# Tuning an antibody against a ferric uptake regulation protein

A glutamate on a short loop, just past the end of a helix, is the landmark of this site on the ferric uptake regulation protein from Verrucomicrobiota. The binder is an antibody Fv.

Target: MDQSEQKFDVAITSLKKERYRITEPRKALLRLLIDSEKPLSAEEAHEALGASDYDLVTVYRNLETFESAGIATRIPTESGKSLYELNAEEHHHHHIICRKCHKAERLDHCEIEKLEKLASKLGFTEVTHVLELYGLCDNCR

Starting design: VH: QITLKESGPTLVKPTQTLTLTCTFSGFSISTPFIRASWIRQPPGKALEWLALISWSGLKYNNPSLKSRLTVTKDTSKNQVVLTMTNMDPVDTATYYCARNRRRSGFDYWGQGTLVTVSS VL: DIQMTQSPSSLSTSVGDRVTITCRASQGISKYLAWYQQKPGKAPKLLIYEASSLQSGVASRFSGSGSGTDFTFTISSLQPEDVATYFCQQSSSSTRTFGQGTKLEIK

This is the structural model for those sequences.
């Protein structure tokens, strides 16, 4: 069994565990996210699935379902539109995202722990953070 | 038995557009998670990946070739087509089609077709 | 793009010898590396995928190891039919890149 089929089965199991119905639109979108090498907007996913076969509202709702079920991560962008990708097994990811083509790279080293310790020394508790970086990749500049 | 076969012209003049077709046998290009790629090899040089189209319709092009490449598929004929514009003598190479899955190697290749670009 | 650098560029050795070829990626690619054999006038043949997994129908004398940026391909006992060019290929991203190849010859 290749990794793509294994990822599909794991995600289907997760949807069932969260009591979501396994519909054909959800399967198609899931397979598309597994296939994609970059995060996708709802519009990009809609276009790839075949706009005549699936409506955009359904794509939005299913992406939100995947996020709520913990199988996809929503990545906000500067334009206000969100991108979506399948979760890795790791919980806390930050990205550098190309503004033009949406190529995304994970930031493997996170200095956030140092900043959280500083916030604690300043007397704050229950600290949370939001961090995403944006730029232009080599191919888009 | 899975086979891939490239077909198209073997001689192209500078500035012309190259169109190559890859025909798959023994396997459907609509199989989930499968990708079809085009790869070229100039005589005596390294392989260069050109473009792919996935079963889902996603397309990726080698950014060094910019908009010169178009890849499409015809699932009813089990074919993938590469179009490469503005050919130049430096584009002389053997052109291969191959298949893979995401992050996997190319497990099946066509025999390749030598395309010569000269006046 | 992820650049792949192979070493050595050519190698001449004897039947029965152990052959080692290395490949270095310009950035981390995890285990997503493949090794190919190519004989003159033929398409490449996949030998190893995911750094160390042997492709079906490939002789067990071929093996691979490594992860991250440094990878090794080994032929445990060279046979006459192994004369070919060998190259690595990163499969981490859609923009696949290949090493320049290692020409393997028998003395």

Every structure and binding outcome here is computed, not measured. Binder residues carry H: (heavy) or L: (light) and are numbered sequentially along each chain; unprefixed residues belong to the target.

## 1. L:S93->D

L:S93 sits in CDR-L3, with unknown contacts because the starting design has no reliable pose. Predicted binding after the mutation is stronger, making this the best design so far. L:D93 only grazes E37, another acid, which does not explain the gain.

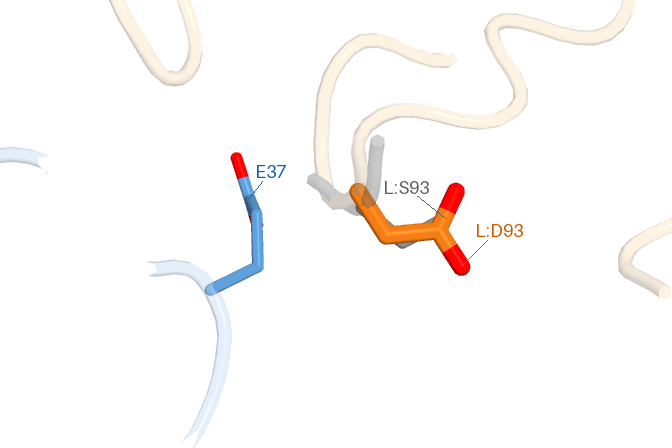
L:S93->D beside E37, with the old side chain gray, the new one orange and target residues blue. Throughout, dashed lines are the polar contacts of just the one model drawn; the text follows the consensus of the predictions, so the two can differ.

## 2. H:D107->E/L:S53->T

Neither H:D107 in CDR-H3 nor L:S53 in CDR-L2 consistently touches the target. The variant is predicted to bind about as well and is not kept. Both replacements are conservative and also stay off the target, which probably explains the tie.

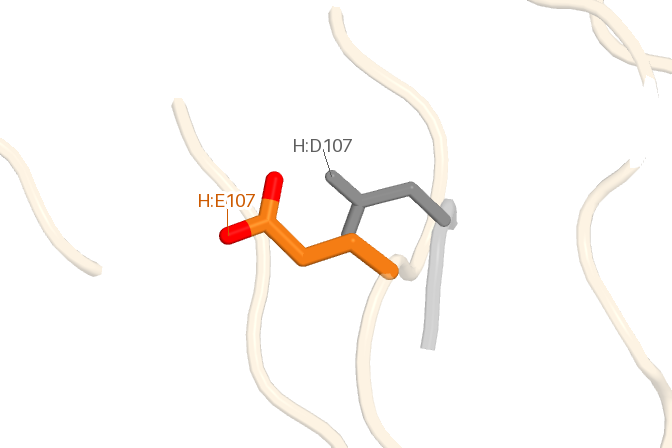
H:D107->E, with no target residue near enough to draw.

## 3. H:F33->V/H:S54->R/L:K31->P

H:F33 in CDR-H1 rests against S4, E5, R31 and I34. H:S54 in CDR-H2 hydrogen-bonds to D35, and L:K31 in CDR-L1 brushes Q3. The modelled outcome is a steep decline, with no dependable pose. Valine may cover too little surface, arginine may crowd D35, or proline may distort its loop.

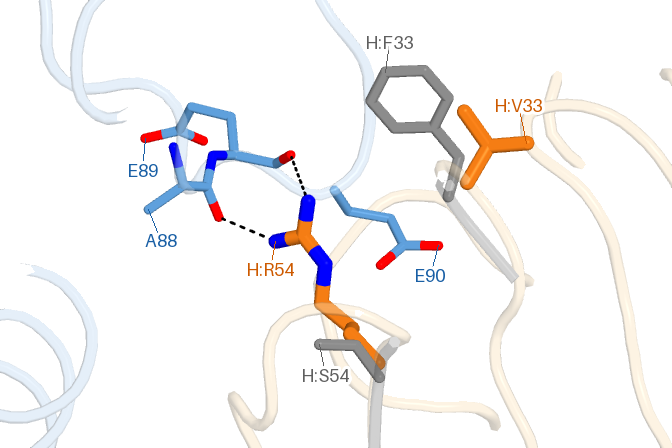
H:F33->V/H:S54->R with A88, E89 and E90, the old binder overlaid on the new pose.

## 4. H:F33->W/H:S54->R/L:D93->N

This candidate replaces the same packing ring and hydrogen-bonding serine, plus the aspartate that grazes E37. The short version: likely much worse binding. The binder cannot be placed reliably. H:R54 is a suspect because candidate 3 shares it, but neither candidate isolates it.

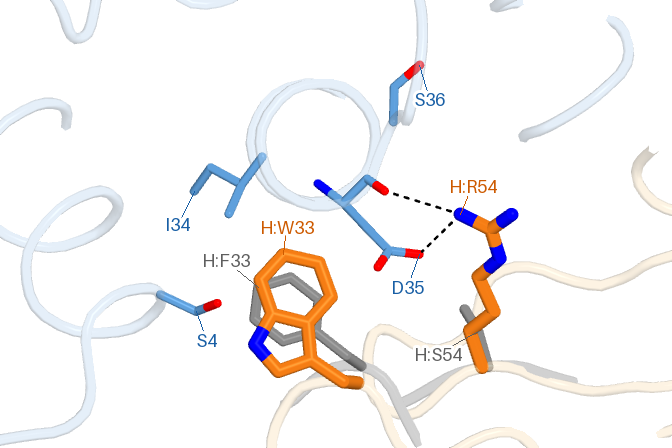
H:F33->W/H:S54->R with S4, I34, D35 and S36, the old binder overlaid on the new pose.

## 5. H:S56->L/H:L58->I/H:R102->D

In CDR-H2, H:S56 hydrogen-bonds to D35, while H:L58 lies against L32, D35, S36 and A48. H:R102 in CDR-H3 forms a salt bridge with E37, though it sits near the positive K7.

Binding after these mutations is predicted to be weaker, and the pose is uncertain. Losing a hydroxyl and reversing a charge both plausibly suit this acidic patch poorly, but their effects cannot be separated from that of H:I58.

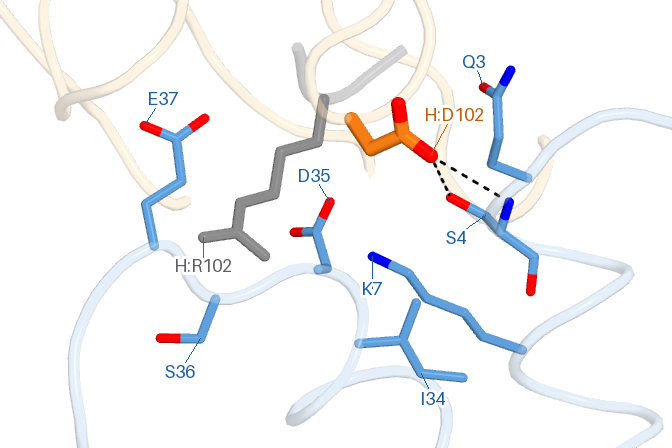
H:R102->D with nearby target residues including K7, D35 and E37.

## 6. H:R101->K

H:R101 in CDR-H3 leans on D2 and forms a salt bridge with it. The lysine variant is expected to bind about as well, so arginine stays. Lysine preserves both interactions, suggesting that either long, positive side chain will do.

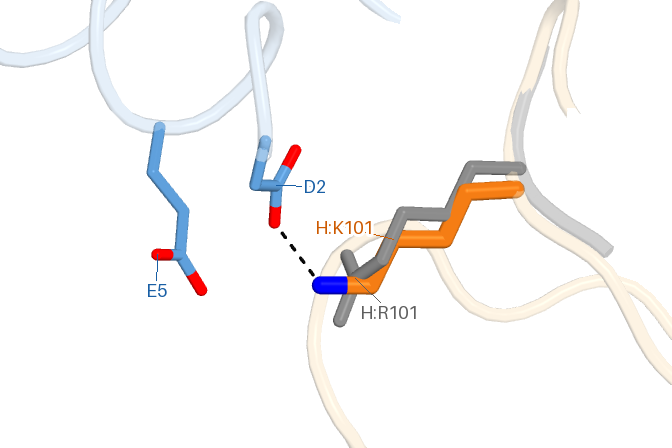
H:R101->K with D2 and E5.

## 7. L:S94->T

L:S94 in CDR-L3 sits against E37. The computed outcome is essentially no change, and serine stays. Threonine only skims E37, while contacts shift elsewhere: L:R96 gains a salt bridge to E37, L:D1 a backbone hydrogen bond to N139, and H:S56 packing against D35. Meanwhile H:F33 loses its packing with R31, as does H:R102 with E37. These shifts may cancel out.

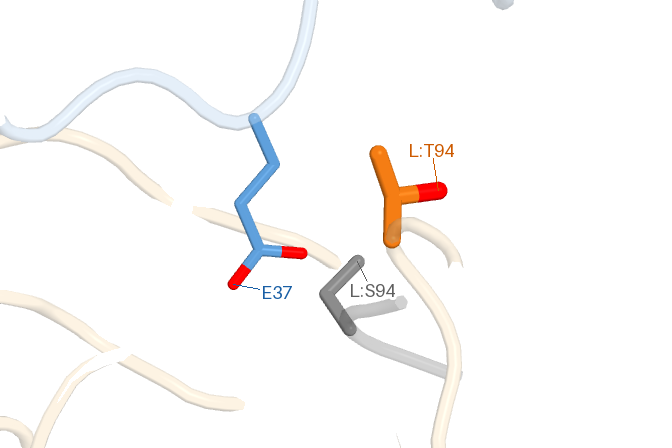
L:S94->T with E37, the old binder overlaid on the new pose.

## 8. H:Y60->H/H:R102->H/L:E50->Q

H:Y60 in CDR-H2 lies against E37 and hydrogen-bonds to its backbone, while H:R102 pairs with its charge. L:E50 in CDR-L2 hydrogen-bonds to Q3. In short: likely far worse binding, with no trustworthy pose. Histidine is shorter than both residues it replaces and mostly neutral, so two holds on E37 may weaken together. The light-chain mutation could also contribute.

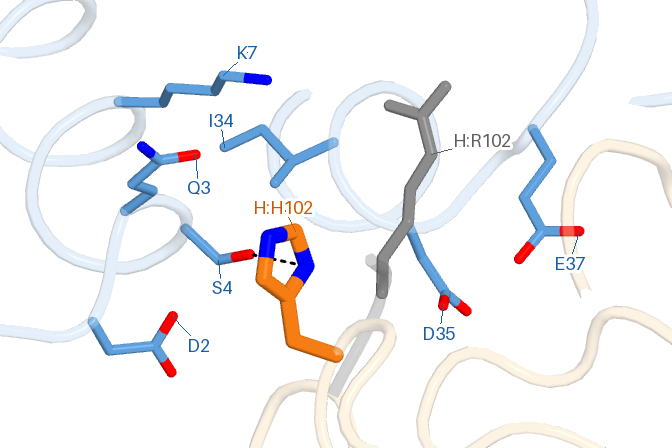
H:R102->H with nearby target residues including K7, I34, D35 and E37.

## 9. H:R35->N

H:R35 in CDR-H1 forms salt bridges with both D35 and E37 and hydrogen-bonds to the D35 backbone. Predicted binding after this single mutation is weaker, and the pose becomes unreliable. Asparagine probably lacks the reach and charge to engage both acids.

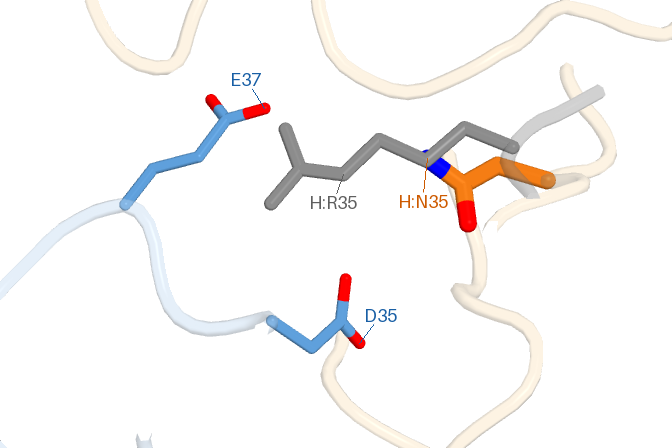
H:R35->N with D35 and E37.

## 10. H:S54->Y

Here the serine that hydrogen-bonds to D35 changes alone. The variant is predicted to bind far worse, with no convincing pose. Tyrosine also has a hydroxyl, but carries it on a large ring. Limited room beside D35 would explain this and fit both arginine candidates.

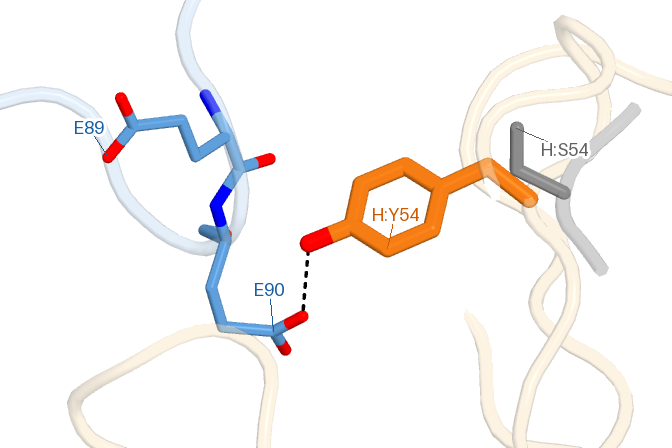
H:S54->Y with E89 and E90, the old binder overlaid on the new pose.

## 11. H:W55->H

H:W55 in CDR-H2 rests on R31. The modelled outcome is an improvement, and H:H55 joins L:D93 in the best design so far. Histidine contacts D35 instead, and its smaller, more polar ring may suit that acidic neighbor.

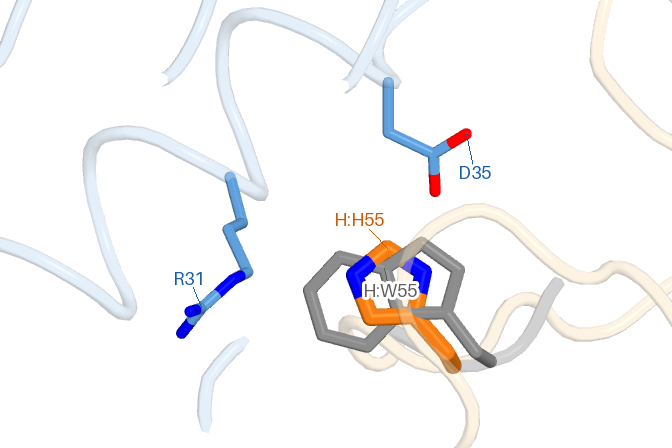
H:W55->H with R31 and D35.

## 12. H:R101->N/L:D93->N

H:R101 holds its salt bridge to D2, and L:D93 lightly touches E37. The short version: likely much worse binding. No reliable pose remains. Unlike lysine, asparagine cannot preserve the charge pair with D2, but the aspartate that helps in candidate 1 is gone too, so either loss could be responsible.

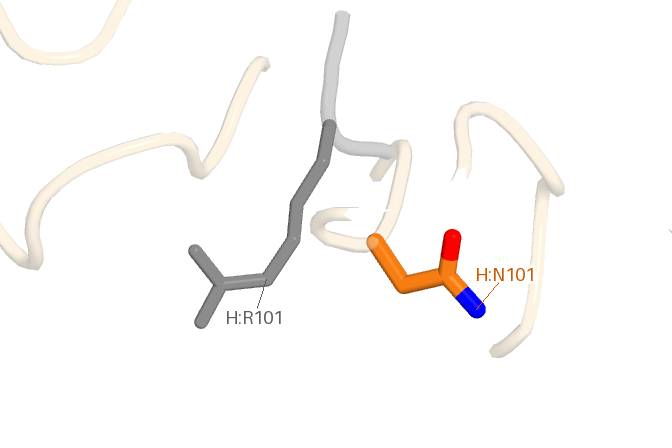
H:R101->N, the old binder overlaid on the new pose, with no target residue near enough to draw.

## 13. H:S54->T/L:S94->T

H:S54 hydrogen-bonds to D35, while L:S94 now meets E37 through both packing and a backbone hydrogen bond. Computed binding after the pair is stronger, and both are carried forward.

Local contacts do not explain it: H:T54 only brushes D35, and L:T94 has no lasting contact. H:S56 also loses its hydrogen bond to D35, and H:L58 its packing there. Compensation may come from H:F33 reaching D35, H:L58 reaching A48, and H:R102 hydrogen-bonding to the I34 backbone.

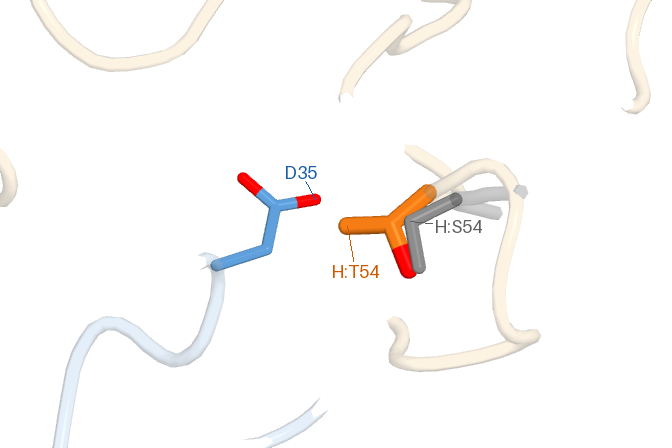
H:S54->T with D35.

## 14. H:N100->S/L:S92->G

Neither H:N100 in CDR-H3 nor L:S92 in CDR-L3 has a persistent target contact. The variant is predicted to bind better and becomes the best design so far.

The new residues also stay off the target. However, H:S56 regains its hydrogen bond to D35, H:R102 settles against D35 and H:R103 against E37, while H:H55 loses its D35 packing. Smaller residues may let the loops seat differently, though neither mutation is tested alone.

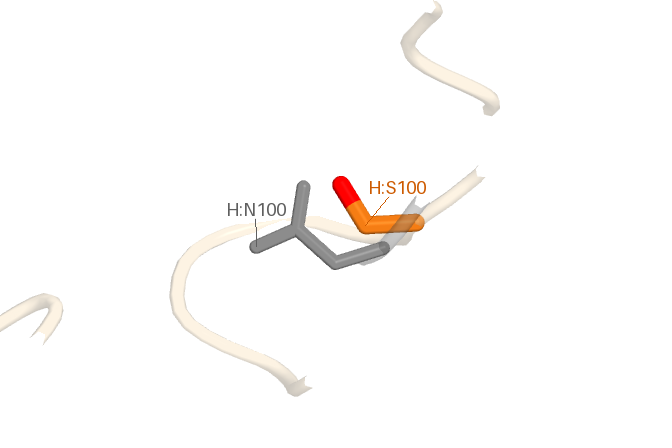
H:N100->S, with no target residue near enough to draw.

## 15. H:T54->S/H:D107->E/L:Y49->F

H:T54 now lies against D35, whereas H:D107 and the framework residue L:Y49 make no consistent target contact. The predicted outcome is an improvement, and all three are kept.

The restored H:S54 hydrogen-bonds to D35, and the other two remain off the target. Packing appears between H:S56 and D35 and between H:R102 and E37, while H:F33 leaves F8, H:L58 leaves A48 and L:T94 leaves E37. The hydrogen bond is a plausible contributor, but it is not isolated.

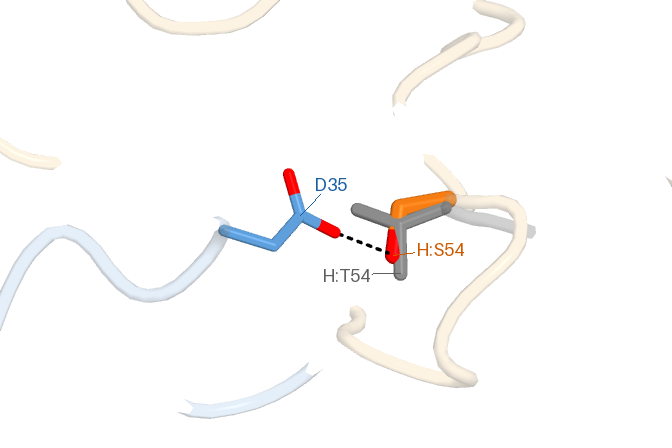
H:T54->S with D35.

## What this target wants

Candidate 15 is the overall best, with a confidently modelled interface and far better predicted binding than the start. It carries H:W55->H/H:N100->S/H:D107->E/L:Y49->F/L:S92->G/L:S93->D/L:S94->T.

Final design: VH: QITLKESGPTLVKPTQTLTLTCTFSGFSISTPFIRASWIRQPPGKALEWLALISHSGLKYNNPSLKSRLTVTKDTSKNQVVLTMTNMDPVDTATYYCARSRRRSGFEYWGQGTLVTVSS VL: DIQMTQSPSSLSTSVGDRVTITCRASQGISKYLAWYQQKPGKAPKLLIFEASSLQSGVASRFSGSGSGTDFTFTISSLQPEDVATYFCQQSGDTTRTFGQGTKLEIK

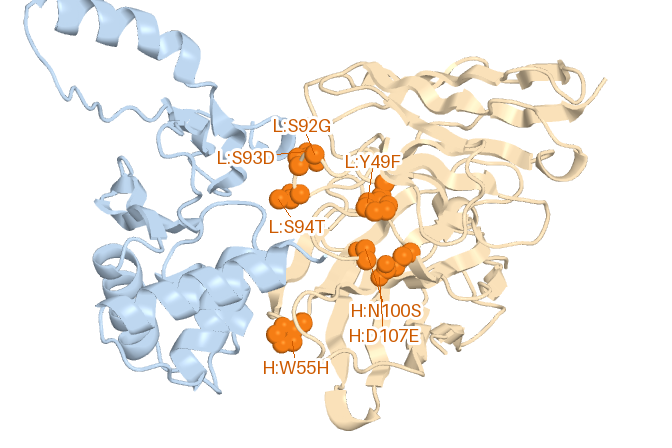
The final complex, with the target pale blue, the binder pale orange and side chains that differ from the start as orange spheres.

The predictions favor positive charge and hydrogen-bond donors around D35 and the loop glutamate, E37. H:R35 bridges both acids, L:R96 pairs with E37, and H:Y60, H:R102 and H:R103 hydrogen-bond to the backbone from I34 to E37. Small hydroxyl side chains at H:S54 and H:S56 complement D35.

Around that core, H:F33 and H:L58 supply hydrophobic packing against the helices. D2 accepts arginine or lysine at heavy position 101. An acid is favored at L:D93, which finally pairs with K103 despite lying near E105, and histidine is preferred to tryptophan at heavy position 55.

The predictions argue most directly against bulk at H:S54 and against losing H:R35. Combinations that remove the charge of H:R101 or H:R102, or replace H:F33 or H:Y60, also fare poorly. Small substitutions just outside the interface can help, apparently by adjusting how the contact residues sit.